The target is a response regulator transcription factor from Parasutterella, possibly a single domain of it.

Target sequence: MEIHVLQKPVKPEILLEVVKVHLQKNKELRESKALIQEKINKFKLLTDREKEVLREVARGKLNKQIAIDLNIAEQTVKIHRGNAMHKLGLRSALDASAFLLDIGRLGKNE

Starting minibinder sequence: SLAGLSPNEIAKAIMARYVRENPELAPYFADVLEEEDEGSSWADVTDEEWDEMIADPEEYSPKGAEALKAIRAALQ

A model of the two together, with the target as the first chain:
């Protein structure tokens, strides 16, 4: 052991509590990584156009501005937005921002 | 034509029917069904844009793709 403890024995219940806390933290970390991976897998189901629209939604652009920026009809933006949001289970531009931040795709080309 | 309806009115009517019969479609079409008909038109959607919207894999949105095809046909 890299840390030397005084010669007094540690009570078994203290040792068990330390192990329990460590195991719970490891469980929580694995669950968090699994949730991120699930989001990444869902993101891969989006078409390229849906990803493009989602990034603009996450940046707070309105459908009309997105349509101008992408040179497509506003109705086309609305459909791609609806498909993207449904595929990812998102309900708002704020949710889209959080989702892209969680998977590391907010604000850069990916 | 449908009783002199605009392209947007036709599209909304078809979408509303599909959503009524297939409630799982409501999230896909919510923005179109809820927004005011100002400054935008289904007549402006190009063939390429239609193709991109409809090309989704069938298992993800088969009834959604069917609705879009019905709208496209009605506007031609």
């Amino acid at each position: 052991m890299e840390i030397h403890v005084l010669q007094k024995p540690v009570k078994p219940e203290i040792l068990l509590e330390v192990v329990k806390v460590h195991l719970q933290k490891n469980k929580e970390l694995r669950e968090s990584k699994a949730l991120i991976q699930e989001k990444i897998n869902k993101f891969k189901l989006l078409t390229d156009r849906e990803k493009e629209v989602l990034r603009e939604v996450a940046r707070g652009k309105l459908n009309k501005q997105i349509a101008i920026d992408l040179n497509i009809a506003e109705q086309t933006v609305k459909i791609h937005r609806g498909n993207a949001m449904h595929k990812l289970g998102l309900r708002s531009a704020l949710d889209a921002s959080a989702f892209l931040l969680d998977i590391g795709r907010l604000g850069k080309n990916e | 034509s449908l009783a002199g309806l605009s392209p947007n009115e036709i599209a909304k009517a078809i979408m509303a029917r599909y959503v009524r019969e297939n409630p799982e479609l409501a999230p896909y079409f919510a923005d179109v069904l809820e927004e005011e008909d100002e400054g935008s038109s289904w007549a402006d959607v190009t063939d390429e844009e239609w193709d991109e919207m409809i090309a989704d894999p069938e298992e993800y949105s088969p009834k959604g793709a069917e609705a879009l095809k019905a709208i496209r046909a009605a506007l031609q």

All structures and outcomes below are computational predictions, and none has been tested experimentally.

## Trial 1: Glu52His

In the starting design, which is the first baseline, Glu52 of the binder's helix 3 forms a salt bridge with target Arg49. With histidine in its place, the variant scores below the baseline. No reliable binding pose emerges. Histidine is mostly uncharged at neutral pH and is probably a poor substitute for a carboxylate beside arginine.

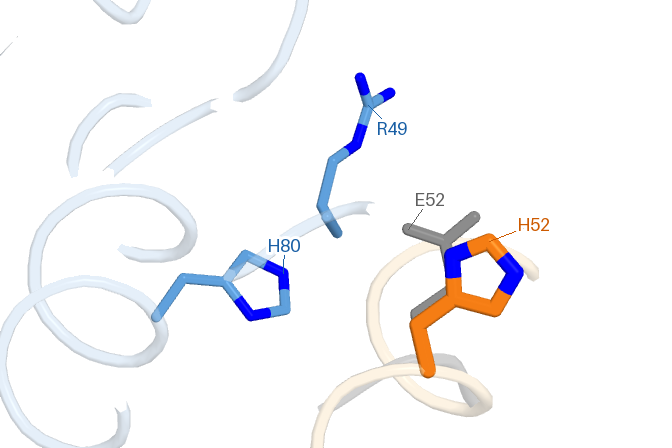
Glu52His near target Arg49 and His80, with the old side chain in gray, the new one in orange and target residues in blue. Only one of the repeated predictions is pictured each time, with dashes for its possible hydrogen bonds; the text goes by what most predictions agree on, which may be fewer bonds.

## Trial 2: Ala70Glu

Binder Ala70, in helix 4, has no stable contact with the target. Mutating it to glutamate leaves predicted affinity essentially unchanged, and the baseline keeps alanine. The glutamate also finds no lasting partner, so the added charge seems to lie too far from the interface to matter.

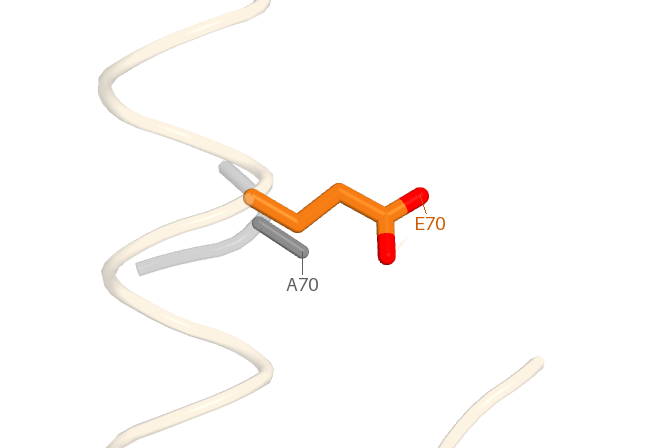
Ala70Glu, with no target residue close enough to be drawn.

## Trial 3: Glu52Ser

Serine replaces binder Glu52, the salt-bridge partner of target Arg49. Computed binding goes down, and the mutation is discarded. The binder's placement is again uncertain. Serine is polar, but it likely lacks both the reach and the charge to engage the arginine.

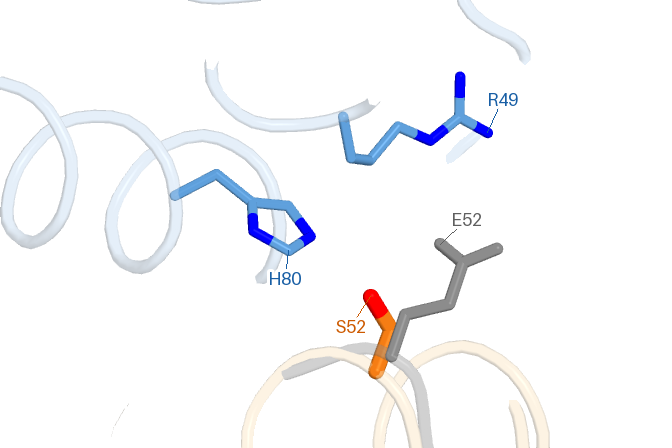
Glu52Ser beside target Arg49 and His80.

## Trial 4: Glu35Asp

Glu35, in the binder loop after helix 2, hydrogen-bonds to target Asn63, packs and forms a salt bridge with Lys78, and lies near the like-charged Glu74. Shortening it to aspartate is predicted to boost binding, and this variant becomes the baseline.

Asp35 gives up the bond to Asn63 but retains the Lys78 contacts and remains close to Glu74. Further along the loop, binder Asp37 gains a salt bridge to target Lys64, though it also approaches Glu74, and the backbone of binder Glu38 hydrogen-bonds to target Gln75. The shorter side chain may let the whole loop settle more favorably against the target.

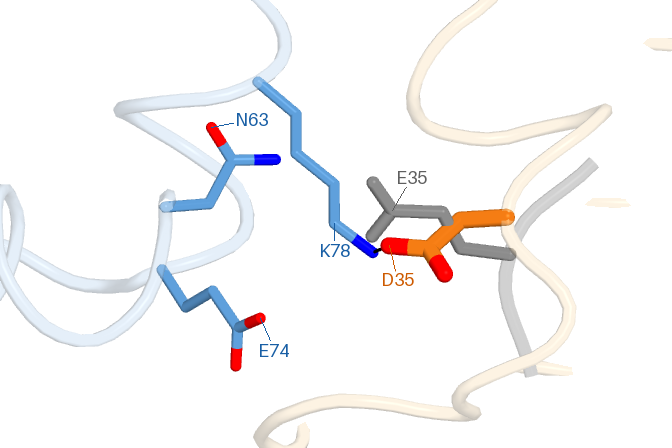
Glu35Asp with target Asn63, Glu74 and Lys78.

## Trial 5: Glu49Leu

Binder Glu49, in helix 3, packs against target Ile72 and Thr76 and hydrogen-bonds to both Thr76 and the backbone of Ala73. The leucine variant scores far below the baseline and is dropped. It cannot be placed on the target with confidence. Leucine offers a surface for packing but has no side-chain hydrogen-bonding groups, which suggests that the polar contacts matter here.

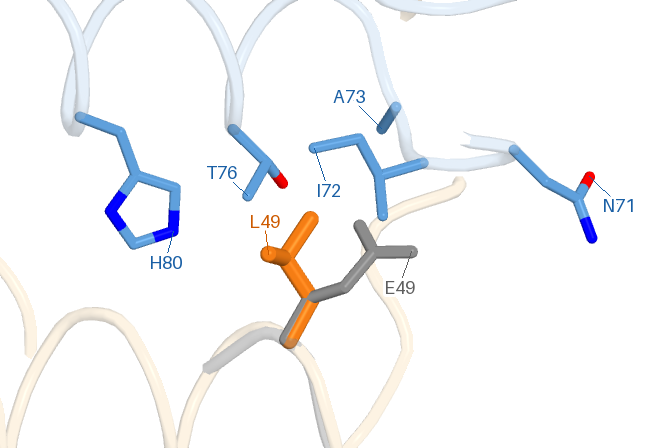
Glu49Leu, laid onto the baseline pose, with target Asn71, Ile72, Ala73, Thr76 and His80.

## Trial 6: Glu49Ser

Binder Glu49, which bonds to target Ala73 and Thr76, is next mutated to serine. Predicted affinity is much lower, and glutamate stays. Ser49 still rests against Thr76, but the hydrogen bonds and the Ile72 contact are gone. Binder Asp37 no longer lies near target Glu74, a relief that evidently does not compensate. A hydroxyl on so short a side chain probably cannot reach the glutamate's partners.

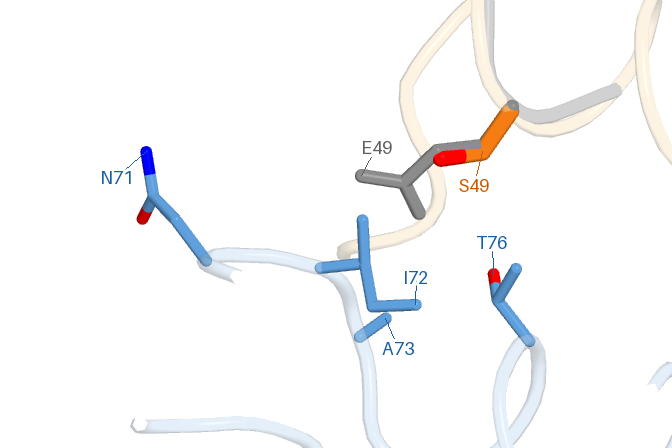
Glu49Ser with target Asn71, Ile72, Ala73 and Thr76.

## Trial 7: Glu52Leu

This trial puts leucine in place of binder Glu52, which pairs with target Arg49. The mutation is predicted to diminish binding and is not kept. Leu52 makes no persistent contact with the target. Histidine, serine and leucine differ widely in size and polarity, so their shared lack of negative charge is the simplest explanation for all three results.

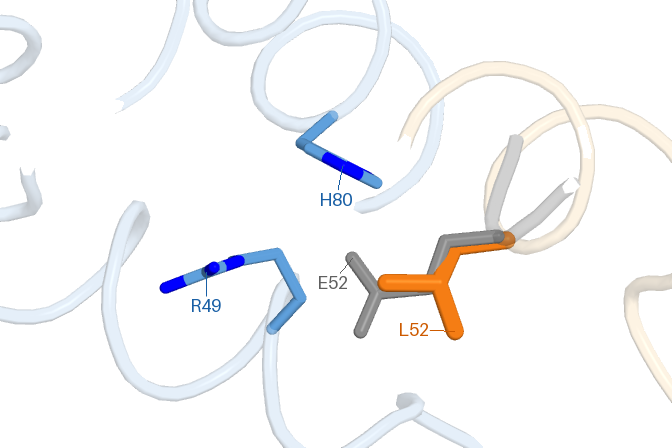
Glu52Leu near target Arg49 and His80.

## Trial 8: Asp31Glu

Asp31, in binder helix 2, lies against target Lys78 and Arg81 and forms a salt bridge with the latter. When it is lengthened to glutamate, computed binding goes up, and the mutation joins Glu35Asp in the baseline.

Glu31 preserves these contacts and adds a hydrogen bond to target Asn63, the partner that binder position 35 released in trial 4. The extra methylene group probably lets the carboxylate reach Asn63 without leaving Arg81.

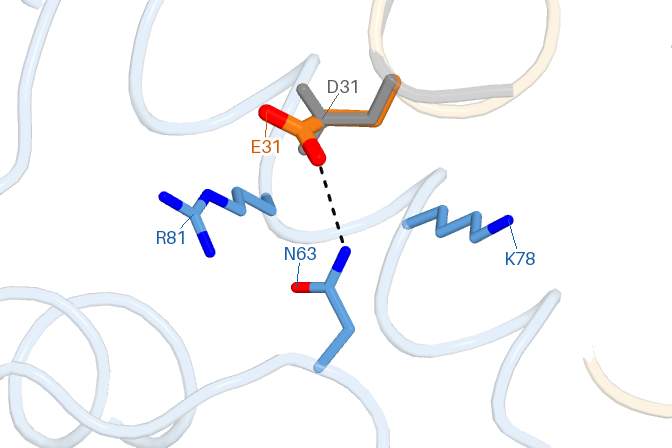
Asp31Glu with target Asn63, Lys78 and Arg81.

## Trial 9: Met15Ile/Trp42Asp

Met15, in binder helix 1, only grazes target Ile79, whereas Trp42, in a binder loop, packs against Gln75 and Ile79. The double mutant scores far below the baseline, and neither mutation is retained. No dependable pose is obtained. Exchanging a large aromatic ring for a small charged group beside hydrophobic Ile79 is the more obvious suspect, but Met15Ile could also disturb the binder's own packing, and the effects cannot be separated.

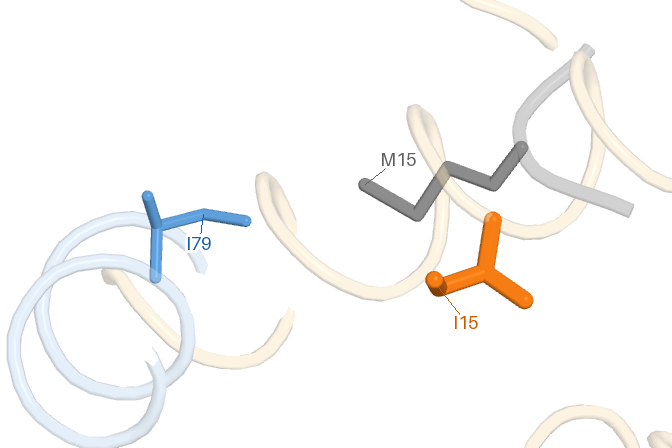
Met15Ile, laid onto the baseline pose, with target Ile79.

## Trial 10: Glu49His

Histidine is tried at binder position 49, where glutamate contacts target Ile72, Ala73 and Thr76. Computed binding goes down sharply, so the baseline stands. The complex has no well-defined arrangement. Although histidine can form hydrogen bonds, its rigid, largely neutral ring probably cannot reproduce those of a carboxylate on a flexible chain.

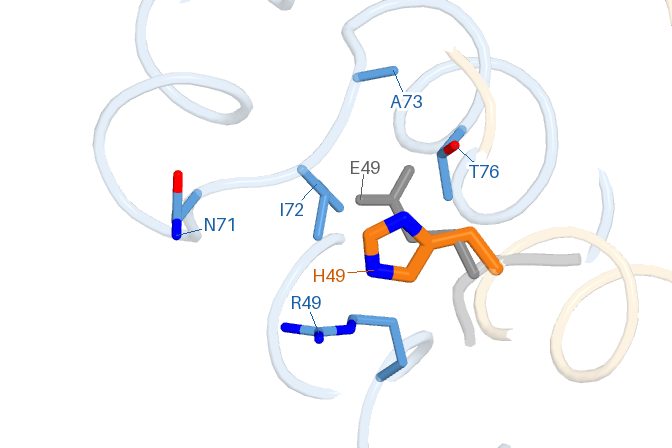
Glu49His with target Arg49, Asn71, Ile72, Ala73 and Thr76.

## Trial 11: Val32Leu/Pro57Met

Val32, in binder helix 2, packs against target Lys78, and Pro57, in the loop after helix 3, brushes target Asn83. Together the mutations are predicted to diminish binding greatly, and both are discarded.

Leu32 touches target Gln75 and Ile79 as well as Lys78, while Met57 makes only marginal contact with Ile79 and Asn83. Binder Ser40 and Asp56 gain hydrogen bonds to target Glu74 and Asn83, respectively, and binder Glu52 meets target His80. However, binder Glu31 no longer packs against target Arg81, and the Ser40 backbone loses its bond to target Gln75. The contacts alone do not explain so large a drop. Leucine may crowd the interface, or removing proline may loosen the loop.

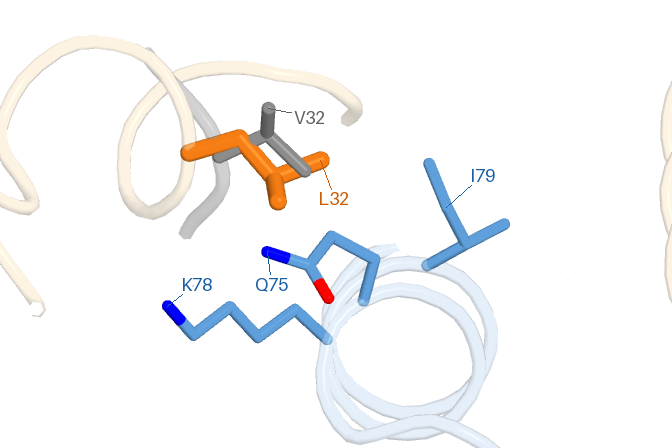
Val32Leu with target Gln75, Lys78 and Ile79.

## Trial 12: Tyr28Ser/Ala30Lys

Both positions lie in binder helix 2. Tyr28 packs against target Asn83 and His86 and hydrogen-bonds to His86, while Ala30 has no consistent target contact. Predicted affinity is higher for the double mutant, and both mutations enter the baseline.

Ser28 hydrogen-bonds to target Asn83, and Lys30 lightly touches target Arg91. Binder Asp56 loses its salt bridge to target Lys87 but also escapes the like charge of target Glu50. A small polar residue may fit beside Asn83 more easily than a ring, or lysine may help stabilize the helix. Neither mutation can be credited individually.

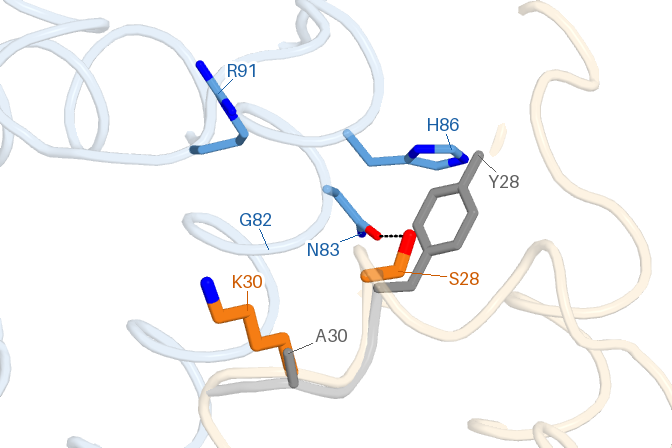
Tyr28Ser/Ala30Lys with target Gly82, Asn83, His86 and Arg91.

## Trial 13: Trp42Phe/Glu49Lys

Binder Trp42 covers target Gln75 and Ile79, and binder Glu49 hydrogen-bonds to target Ala73 and Thr76. With a smaller ring at the first position and the opposite charge at the second, the design scores far below the baseline and is set aside.

The binder shifts on the target. Phe42 contacts Gln75 but not Ile79, and Lys49 lies along target Asn71, Ile72 and Ala73 without the glutamate's hydrogen bonds. Contacts around binder residues 38 to 45 rearrange, and Glu31 loses its packing against target Arg81. The earlier results at position 49 suggest that lysine could account for much of the drop, although phenylalanine may contribute.

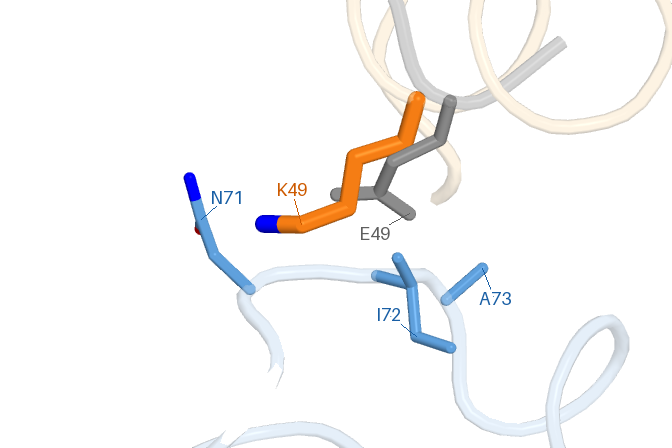
Glu49Lys, with the old binder laid onto the new pose, beside target Asn71, Ile72 and Ala73.

## Trial 14: Glu49Arg

Arginine alone replaces binder Glu49, which sits against target Ile72, Ala73 and Thr76. Predicted affinity is far lower, and the baseline is unchanged. The variant yields no trustworthy pose. Arginine's side chain donates hydrogen bonds, whereas the backbone NH of Ala73 presumably needs an acceptor. Every replacement tried here is consistent with a site that favors a carboxylate at glutamate's reach.

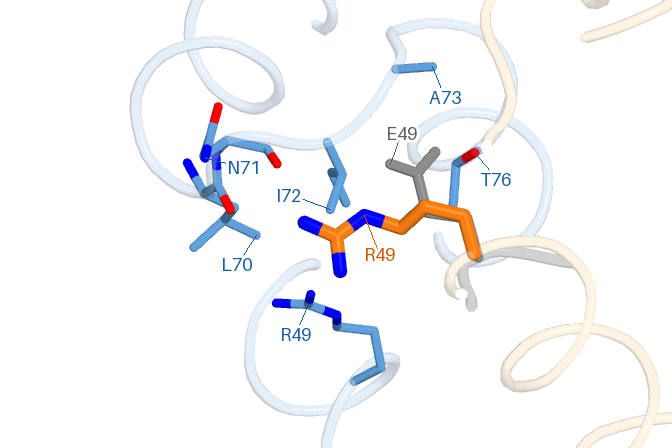
Glu49Arg, laid onto the baseline pose, with target Arg49, Leu70, Asn71, Ile72, Ala73 and Thr76.

## Trial 15: Ser28Tyr/Val32Phe

In binder helix 2, Ser28 hydrogen-bonds to target Asn83 and Val32 rests on target Lys78. Restoring tyrosine at the former and introducing phenylalanine at the latter makes computed binding go down steeply. Neither mutation is carried forward.

Tyr28 recovers its original contacts with target Asn83 and His86, binder Asp56 returns to target Glu50 and Lys87, and Phe32 spreads across target Gln75, Lys78 and Ile79. Meanwhile, binder Glu31 and Asp35 stop packing against target Arg81 and Lys78, respectively. As in trial 11, a larger residue at position 32 may displace its acidic neighbors, but neither trial isolates that effect.

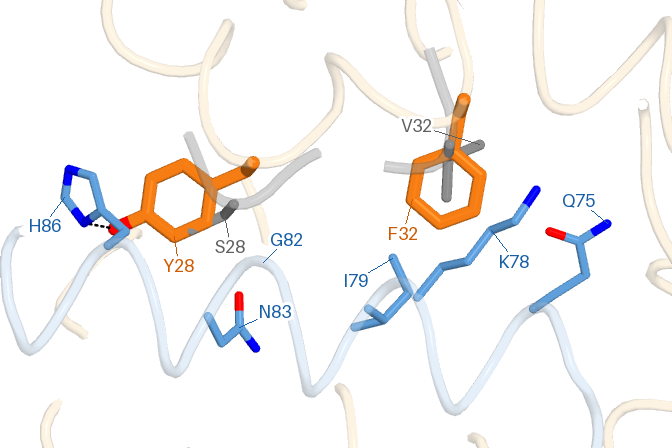
Ser28Tyr/Val32Phe with target Gln75, Lys78, Ile79, Gly82, Asn83 and His86.

## Trial 16: Glu24Gln

Glu24, in binder helix 2, hydrogen-bonds through its backbone to target His86. The glutamine variant scores about level with the baseline, which keeps glutamate. Gln24 only skims His86, while binder Asp56 contacts target Thr47 and regains both its salt bridge to Lys87 and its proximity to Glu50. These changes may offset one another, and the charge at position 24 appears to matter little.

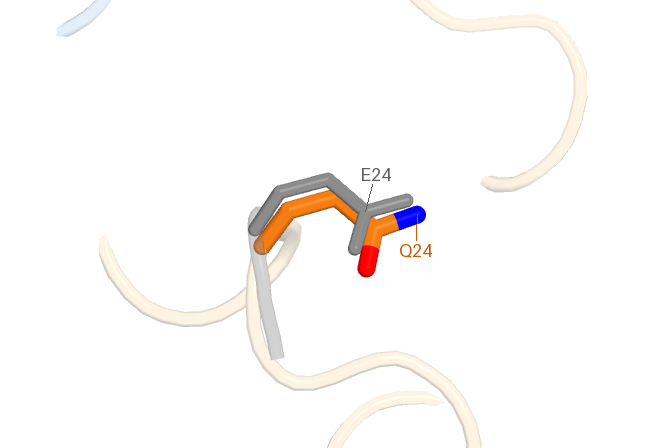
Glu24Gln, with no target residue close enough to be drawn.

## Final design and target preferences

The best design is the variant from trial 12, carrying Tyr28Ser/Ala30Lys/Asp31Glu/Glu35Asp. It scores far above the starting design and has a confidently predicted interface.

Final sequence: SLAGLSPNEIAKAIMARYVRENPELAPSFKEVLEDEDEGSSWADVTDEEWDEMIADPEEYSPKGAEALKAIRAALQ

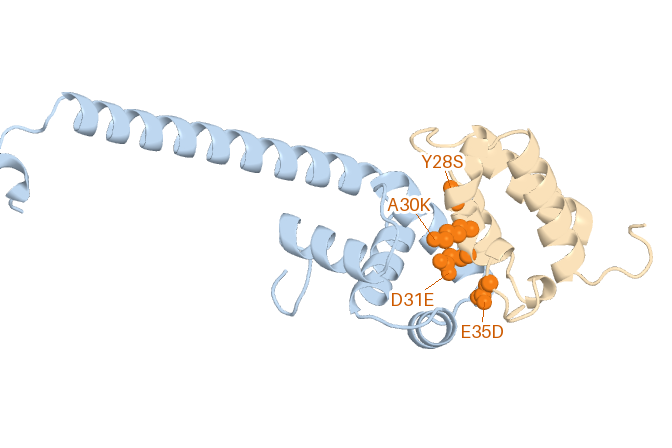
The final complex, with the target in pale blue, the binder in pale orange and the side chains that differ from the start as orange spheres.

The predictions favor acidic side chains of the appropriate length at several binder positions. Glu49 is the most sensitive of those tested singly, bonding to target Thr76 and the Ala73 backbone, and Glu52 supplies a partner for target Arg49. Glutamate is preferred at position 31, where it spans target Asn63 and Arg81, and the shorter aspartate at position 35, where it pairs with target Lys78 as binder Asp37 reaches Lys64.

Nonpolar packing in the model centers on target Ile79, which is covered by binder Phe29, Trp42, Met53 and Leu68. Of these, only Trp42 was mutated, and never alone. At one edge, binder Pro27 and Tyr60 lie against target His86, and Ser28, favored in combination with Lys30, bonds to target Asn83.

The predictions argue against neutral or basic residues at binder position 49 and against losing the charge at position 52. More tentatively, since the evidence comes from paired mutations, they disfavor shrinking Trp42 or enlarging Val32, even when added bulk touches more of the target.